The target is a DUF4258 domain-containing protein from a Candidatus Woesearchaeota archaeon.

Target sequence: MEIIFTIHAELRLKRRKILPEEVMDAVKYPEKTIKKQGKYYYQKKLNRGMIEIVCEKTENSLNIITVYWL

Starting nanobody, numbered sequentially along the chain: QVQLVESVGGLVQPGDSLRLSCAASGPLPSNWPMAWFRQVPGKEREFVSHIFFAGFTVYADSVEGRFTISRDSAKRTVYLQMNTLAPEDTAAYYCAAPKSEYYSFSAPSSYASWGQGTLVTVSS

Predicted complex (target, then binder):
Amino acid sequence: MEIIFTIHAELRLKRRKILPEEVMDAVKYPEKTIKKQGKYYYQKKLNRGMIEIVCEKTENSLNIITVYWL
Amino acid sequence: QVQLVESVGGLVQPGDSLRLSCAASGPLPSNWPMAWFRQVPGKEREFVSHIFFAGFTVYADSVEGRFTISRDSAKRTVYLQMNTLAPEDTAAYYCAAPKSEYYSFSAPSSYASWGQGTLVTVSS
Repeated sequence: MEIIFTIHAELRLKRRKILPEEVMDAVKYPEKTIKKQGKYYYQKKLNRGMIEIVCEKTENSLNIITVYWL
Repeated sequence: QVQLVESVGGLVQPGDSLRLSCAASGPLPSNWPMAWFRQVPGKEREFVSHIFFAGFTVYADSVEGRFTISRDSAKRTVYLQMNTLAPEDTAAYYCAAPKSEYYSFSAPSSYASWGQGTLVTVSS
């Protein structure tokens, strides 16, 4: 399964000071997963706070829509 | 017609360093994402490193801590600094650029523009 970042998602990561590696780890090993209205919400505790990642899942890819601090 | 031209590689000894460059020409934005891949004859192209539009970098596990990707946007050039080279790093190195903003950074199938490749040989 491929993890896809758009340029818009990258810019949100930069603005919010979240690293792509942290997103990739969080979707692979989440602490909490919520499925709602066709989207996946992955939550992960980092050393400096908790993040939530909003994704769309296809047969072959996980598309990162947005990421933010909780 | 995006064109990517890699610098000349080389023959080096184990433990040496080498810096590759990849100059882009054509209709490519100055901060466009770029990647390095490498290929040993008879094997698939292997992901080495990627620099995102926003400036983040990621590395294959086998090179993390030893290789550094960087970008000079004014020169439209991406670099790969390869430190502590080992014989296992011997390969043809390719730079590549994705066709669109919707791409998987480690998958060769996401890249439409490729350099011709440059050989790096680390003696045993």

All structures here are computed models, so read every effect on binding as a prediction rather than a measurement.

## Step 1: Ala54Trp

The nanobody's Ala54, in CDR2, rests against target Glu10 and makes backbone hydrogen bonds to Glu10 and Lys14. What happens with tryptophan here?

Prediction: The swap is predicted to be harmful, and the complex cannot be modeled reliably. The broad indole ring may fit poorly against the target helix. The starting design remains the baseline.

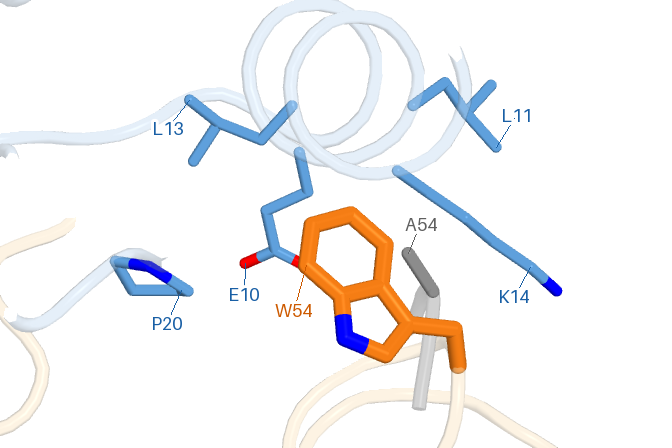
Ala54Trp near target Glu10, Leu11 and Lys14, with the old side chain gray, the new one orange and target residues blue. Here and below, any dashes link polar atoms that lie close in one sampled model; the text counts only contacts that most of the models share.

## Step 2: Val58Lys and Ala107Tyr

Val58 in CDR2 lies against target Glu21, while Ala107 in CDR3 grazes target Glu2. How do lysine and tyrosine fare beside these acids?

Prediction: The predicted effect is negative, and both swaps are dropped. Lysine could in principle pair with Glu21, but no trustworthy pose shows what either new residue does.

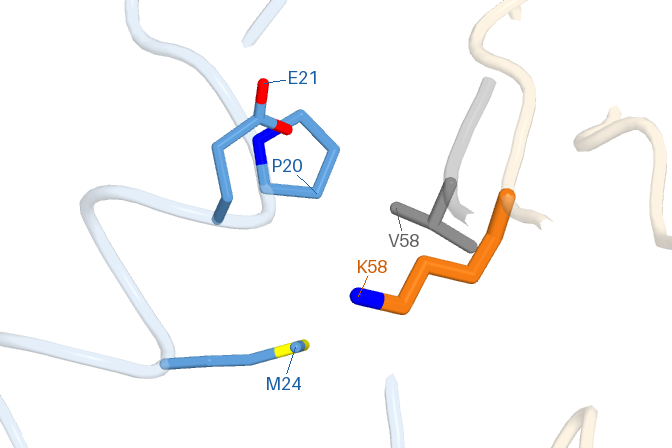
Val58Lys with target Pro20, Glu21 and Met24.

## Step 3: Tyr102Trp and Ser104Asp

In CDR3, Tyr102 touches target Ile4, Thr6 and Asn63, hydrogen bonding to the last. Ser104 sits against target Glu2. What do a larger ring and an acid do?

Prediction: This variant is expected to be a weaker binder, with an uncertain pose, so the baseline stays. Aspartate may repel Glu2, though tryptophan could equally be responsible.

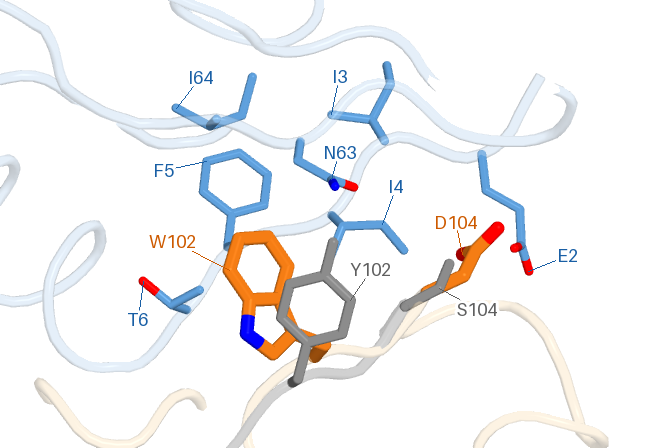
Tyr102Trp and Ser104Asp with target Glu2, Ile4, Thr6 and Asn63.

## Step 4: Tyr102Arg and Ala107Ser

Tyr102 meets target Ile4, Thr6 and Asn63, and Ala107 only brushes target Glu2. What follows from arginine and serine in their places?

Prediction: The pair is predicted to boost binding greatly and becomes the baseline. Arg102 still lies on Ile4 and Thr6 and hydrogen bonds to Asn63, while Ser107 hardly reaches Glu2. Elsewhere, new backbone-to-backbone hydrogen bonds join Glu101 to target Ile7 and Tyr103 to target Phe5, and Phe105 settles against Phe5. Flexible arginine may let CDR3 align with the target's backbone, but neither swap is tested alone.

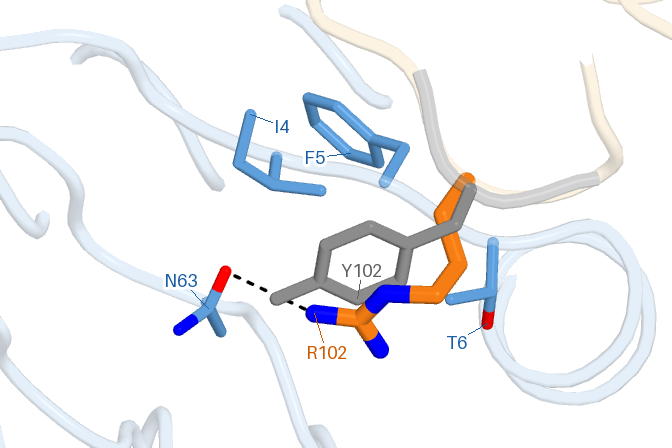
Tyr102Arg with target Ile4, Phe5, Thr6 and Asn63.

## Step 5: Glu101Phe and Ser107Lys

Glu101 leans on target Ile7 and bonds with its backbone, and Ser107 skims target Glu2. How does the interface respond to phenylalanine and lysine?

Prediction: The swaps are predicted to destabilize the complex severely and are discarded. Phe101 touches Ile7 and Lys107 reaches Glu2, but the backbone bonds at 101 and 103 vanish. Arg102 also leaves target Ile4, and Phe105 leaves target Phe5. The loop's alignment seems to matter more than these local pairings.

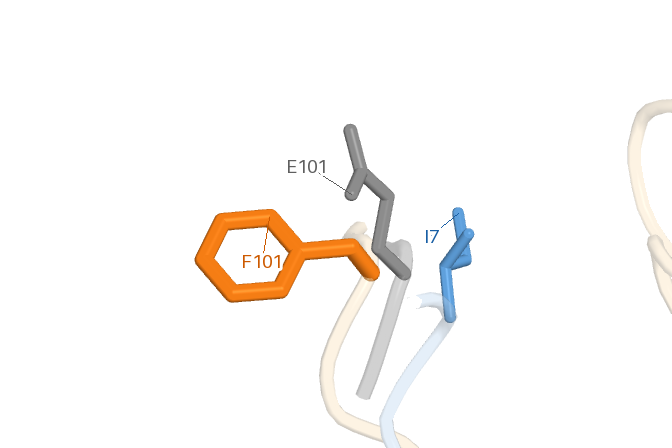
Glu101Phe with target Ile7.

## Step 6: Phe56Ile and Tyr103Leu

Phe56 in CDR2 nestles among target Leu13, Lys14, Leu19 and Pro20. Tyr103 hydrogen bonds to target Glu10 and to the backbone of Phe5. What if both rings become aliphatic side chains?

Prediction: Binding is predicted to diminish, so the baseline holds. Ile56 picks up Glu10 but loses Leu19, and Leu103 keeps the backbone bond but not the bond to Glu10. Glu101's backbone bond also goes, and the nanobody's Glu64 approaches the like-charged target Glu21. A poorer fit at either site could explain the result.

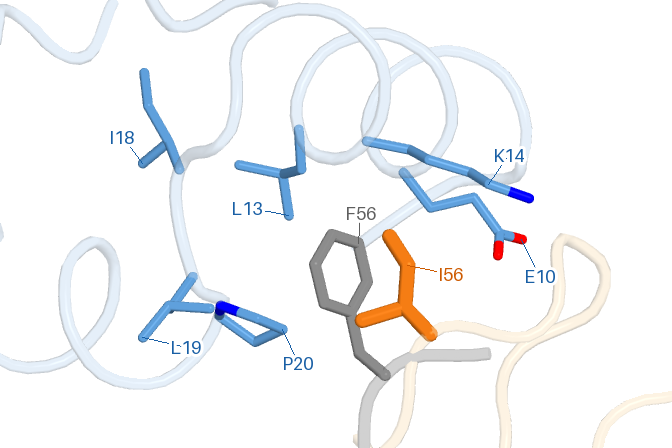
Phe56Ile with target Glu10, Leu13, Lys14, Leu19 and Pro20.

## Step 7: Phe56Tyr and Ser107Pro

Phe56 occupies the patch around target Leu13 and Leu19, and Ser107 is on the fringe of target Glu2. What do tyrosine and proline bring?

Prediction: The predicted effect is strongly negative, and neither is kept. Tyr56 preserves the packing and adds hydrogen bonds to the backbone of target Leu13, Lys14 and Ile18, while Pro107 scarcely meets Glu2. These contacts do not explain the loss. Burying a hydroxyl may be costly, or proline may distort CDR3.

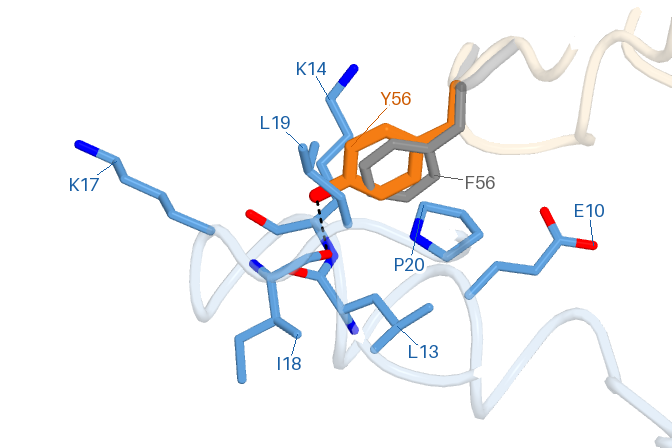
Phe56Tyr with target Leu13, Lys14, Ile18, Leu19 and Pro20.

## Step 8: Phe56Trp

Phe56 contacts target Leu13, Lys14, Leu19 and Pro20. How does tryptophan alone compare?

Prediction: It is predicted to be very harmful, and no dependable pose emerges. This lone swap suggests that the patch suits a phenyl ring and has little room for more. Phe56 stays.

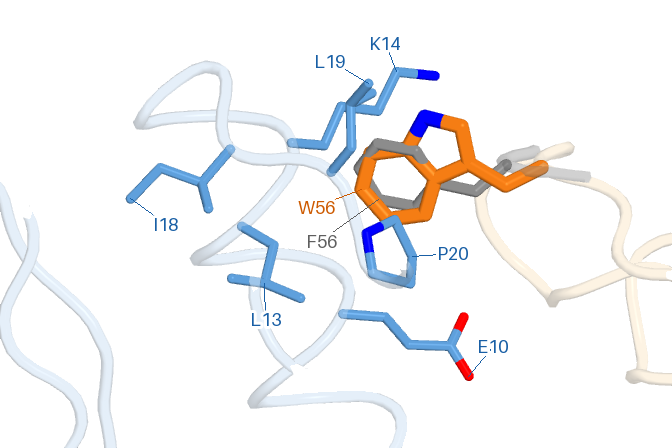
Phe56Trp with target Leu13, Lys14, Leu19 and Pro20.

## Step 9: Phe56Ala and Tyr103Glu

Phe56 covers that same patch, and Tyr103 bonds to target Phe5 and Glu10. What comes of alanine and glutamate?

Prediction: A much weaker binder is expected, with its placement in doubt, and the baseline is unchanged. Alanine probably leaves the patch unfilled, and glutamate would put an acid near Glu10. Their effects cannot be separated.

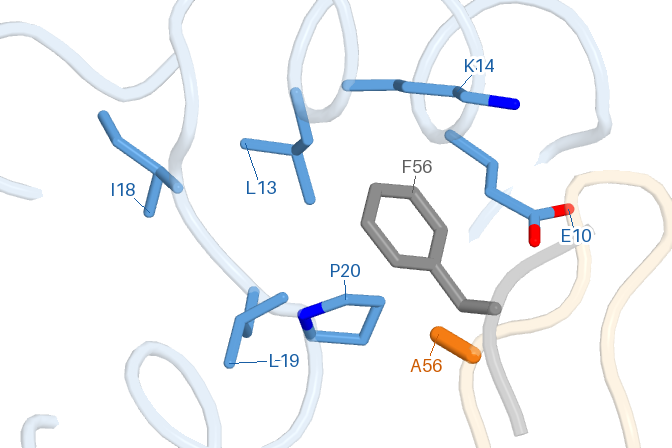
Phe56Ala with target Leu13, Lys14, Leu19 and Pro20.

## Step 10: Thr57Ala

Thr57 in CDR2 makes only glancing contact with target Glu21. Does trimming it to alanine matter?

Prediction: The swap is predicted to diminish binding and is set aside. Ala57 grazes Glu21 just as before, so the contacts offer no explanation. Threonine favors extended backbones and may help shape CDR2.

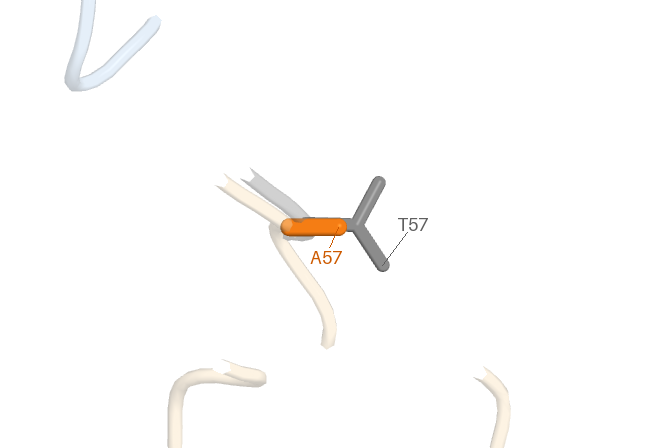
Thr57Ala, with no target residue close enough to draw.

## Step 11: Tyr103His and Phe105Tyr

Tyr103 bonds to target Glu10 and the Phe5 backbone, while Phe105 presses on target Phe5 and Met24. How do these different rings behave?

Prediction: They are predicted to destabilize the complex greatly, so both are rejected. His103 loses those bonds and only skims target Ile3, Ile4 and Phe5. Tyr105 retains Met24 alone. Glu101's backbone bond disappears, as do Trp32's contact with target Ile7 and Val58's with target Glu21. More polar rings may sit poorly around Phe5 and unseat the loop.

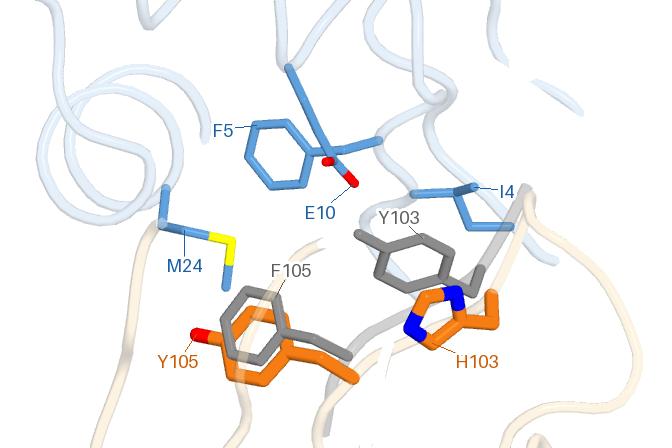
Tyr103His and Phe105Tyr with target Ile4, Phe5, Glu10 and Met24.

## Step 12: Phe53Leu and Val58Ile

Phe53 in CDR2 spans target Ile7 and Leu11, and its backbone bonds to target Glu10. Val58 touches target Glu21. What do these hydrophobic replacements change?

Prediction: The predicted effect is sharply negative, and the baseline stands. Leu53 keeps Ile7 and the backbone bond but misses Leu11. Ile58 still meets Glu21, and the nanobody's Pro33 now touches Ile7. Leucine may cover the helix less well, though Ile58 could contribute.

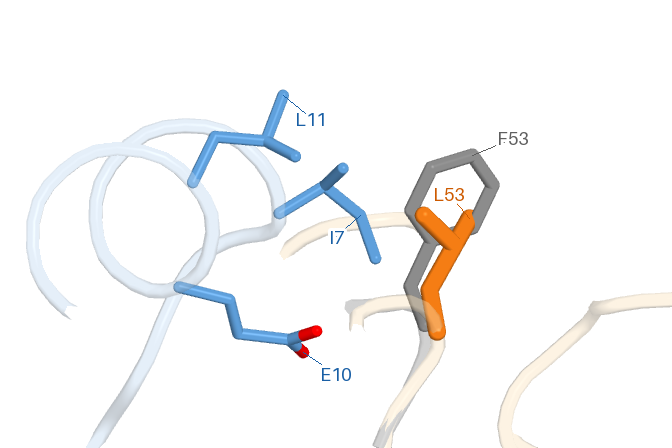
Phe53Leu with target Ile7, Glu10 and Leu11.

## Step 13: Phe52Leu and Arg102Tyr

Phe52 in CDR2 sits among target Phe5, Glu10 and Pro20. Arg102 contacts target Ile4, Thr6 and Asn63. What happens with leucine at 52 and the original tyrosine at 102?

Prediction: The combination is predicted to be very harmful and is abandoned. The model gives no reliable pose. A smaller residue at 52 may leave a gap, and tyrosine may undo the CDR3 alignment.

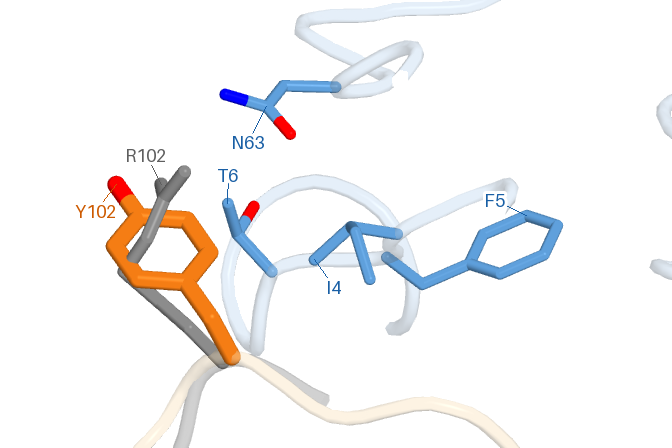
Arg102Tyr with target Ile4, Phe5, Thr6 and Asn63.

## Step 14: Ala54Tyr

Ala54 now touches target Glu10 and Lys14 and bonds to both through its backbone. How does tyrosine fare here?

Prediction: The swap is predicted to be helpful and joins the baseline. Tyr54 lies across target Ile7, Glu10, Leu11 and Lys14, keeping the backbone bond to Glu10. Gly55 and Phe56 also engage Glu10. Wider coverage of the helix appears to outweigh the loss of the Lys14 bond and Tyr103's bond to Glu10, along with the nanobody's Glu64 nearing target Glu21. Tyrosine may fit where the broader tryptophan does not, although step 1 uses a different baseline.

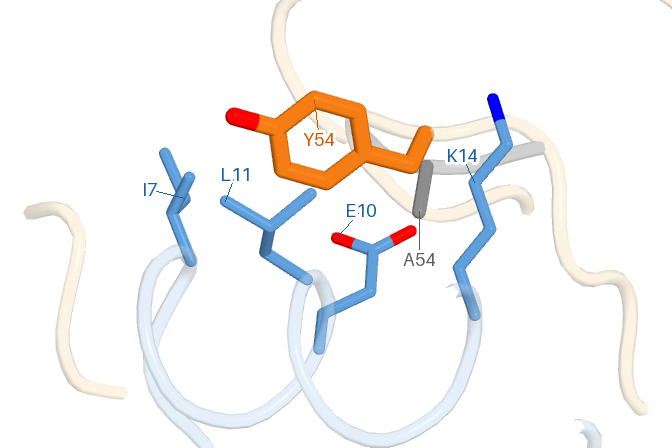
Ala54Tyr with target Ile7, Glu10, Leu11 and Lys14.

## Step 15: Ser30Arg and Pro98Val

Neither Ser30 in CDR1 nor Pro98 in CDR3 touches the target consistently. What do arginine and valine do from there?

Prediction: The design is expected to be a stronger binder, and both swaps carry forward. Neither new residue makes lasting target contact. Pro33 gains a contact with target Ile7, while Ser104 loses a hydrogen bond to the backbone of target Ile3. The benefit is probably indirect, perhaps through loop shape, and cannot be assigned to either swap.

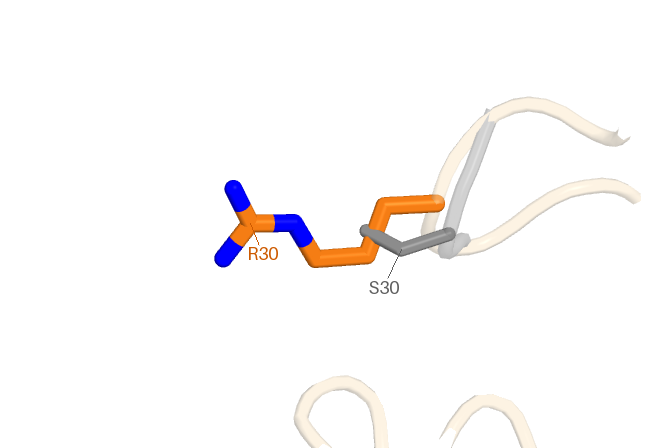
Ser30Arg, with no target residue near enough to show.

## Step 16: Phe52Leu

Phe52 bridges target Phe5, Glu10 and Pro20. What does leucine do on its own?

Prediction: It is predicted to diminish binding greatly, so Phe52 remains. Leu52 touches only Glu10. The ring's reach to the nonpolar Phe5 and Pro20 seems essential, and this swap could account for much of the loss in step 13.

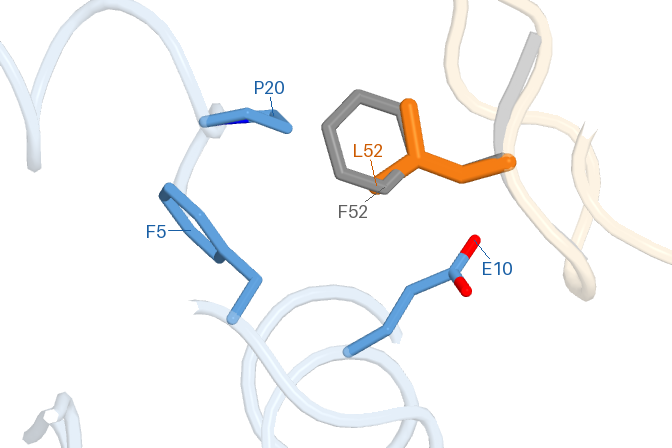
Phe52Leu with target Phe5, Glu10 and Pro20.

## Step 17: Phe53Leu and Arg102Phe

Phe53 now rests on target Ile7, with its backbone bonded to target Glu10. Arg102 lies along target Ile4 and Thr6 and bonds to Asn63. How do leucine and phenylalanine compare?

Prediction: The pair is predicted to destabilize the complex markedly and is not retained. Its pose is unreliable. Phenylalanine's side chain cannot hydrogen bond to Asn63, but Phe53Leu also features in step 12, so either may be at fault.

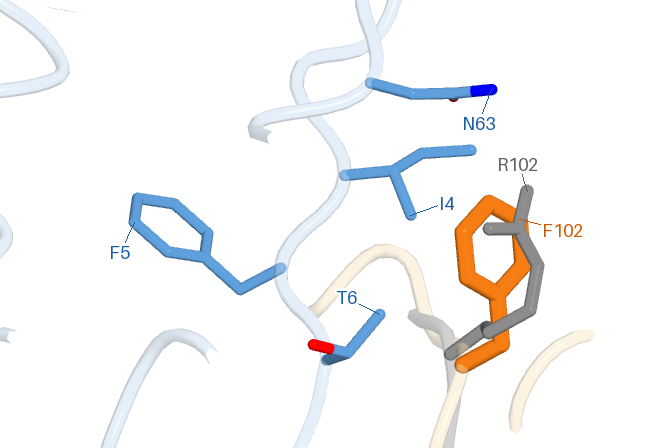
Arg102Phe with target Ile4, Phe5, Thr6 and Asn63.

## Step 18: Tyr54Gln and Ser107Asp

Tyr54 covers target Ile7, Glu10, Leu11 and Lys14, and Ser107 now hydrogen bonds to target Glu2. What follows from glutamine and aspartate?

Prediction: A far weaker binder is expected, and the baseline stays. Gln54 loses Ile7, and Asp107 sets its negative charge against Glu2. Phe56 leaves Glu10, though Tyr103 regains its bond there. Reduced packing and charge repulsion are both plausible causes.

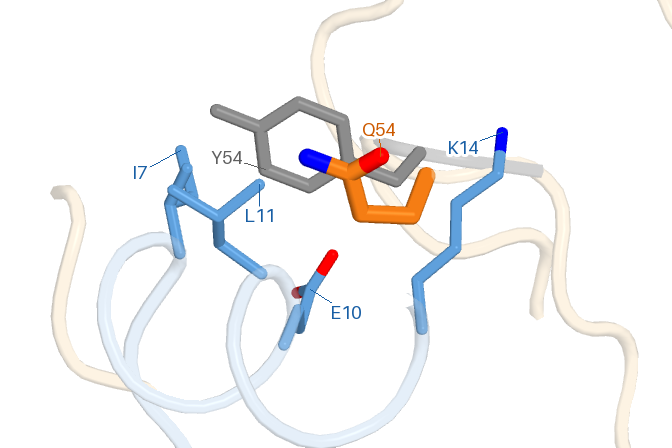
Tyr54Gln with target Ile7, Glu10, Leu11 and Lys14.

## What the predictions favor

The best design comes from step 15 and carries Ser30Arg, Ala54Tyr, Pro98Val, Tyr102Arg and Ala107Ser. It has a confidently modeled interface and is expected to bind far more strongly than the start.

Final sequence: QVQLVESVGGLVQPGDSLRLSCAASGPLPRNWPMAWFRQVPGKEREFVSHIFFYGFTVYADSVEGRFTISRDSAKRTVYLQMNTLAPEDTAAYYCAAVKSERYSFSSPSSYASWGQGTLVTVSS

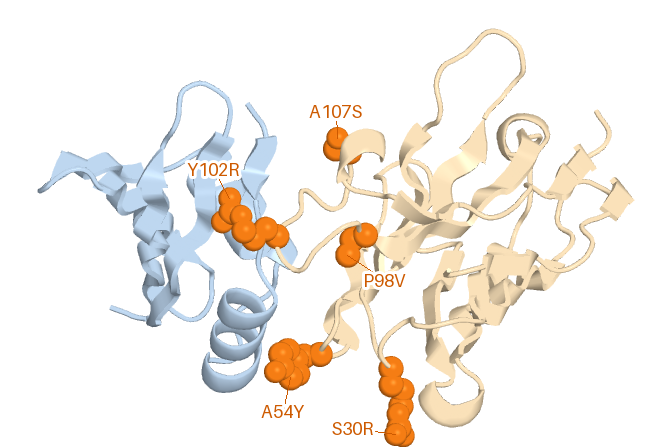
The final complex, with the target pale blue, the nanobody pale orange and the side chains that differ from the start as orange spheres.

The predictions favor an aromatic CDR2 of closely matched size: Phe52 against target Phe5 and Pro20, Tyr54 across the helix from Ile7 to Lys14, and Phe56 by Leu13 and Leu19. Lone swaps support each of these choices, while the case for Phe53 on target Ile7 rests on paired swaps.

In CDR3, they favor keeping the backbones of Glu101 and Tyr103 bonded to target Ile7 and Phe5. That arrangement comes with long, flexible Arg102 reaching target Asn63, nonpolar Phe105 on target Phe5 and Met24, and small, polar Ser107 beside target Glu2.

The models argue against tryptophan at 54 or 56, leucine at 52 and alanine at 57. With less certainty, they also discourage rings at 102, acids near target Glu2 or Glu10, and added hydrogen bonds that disturb a snug hydrophobic fit.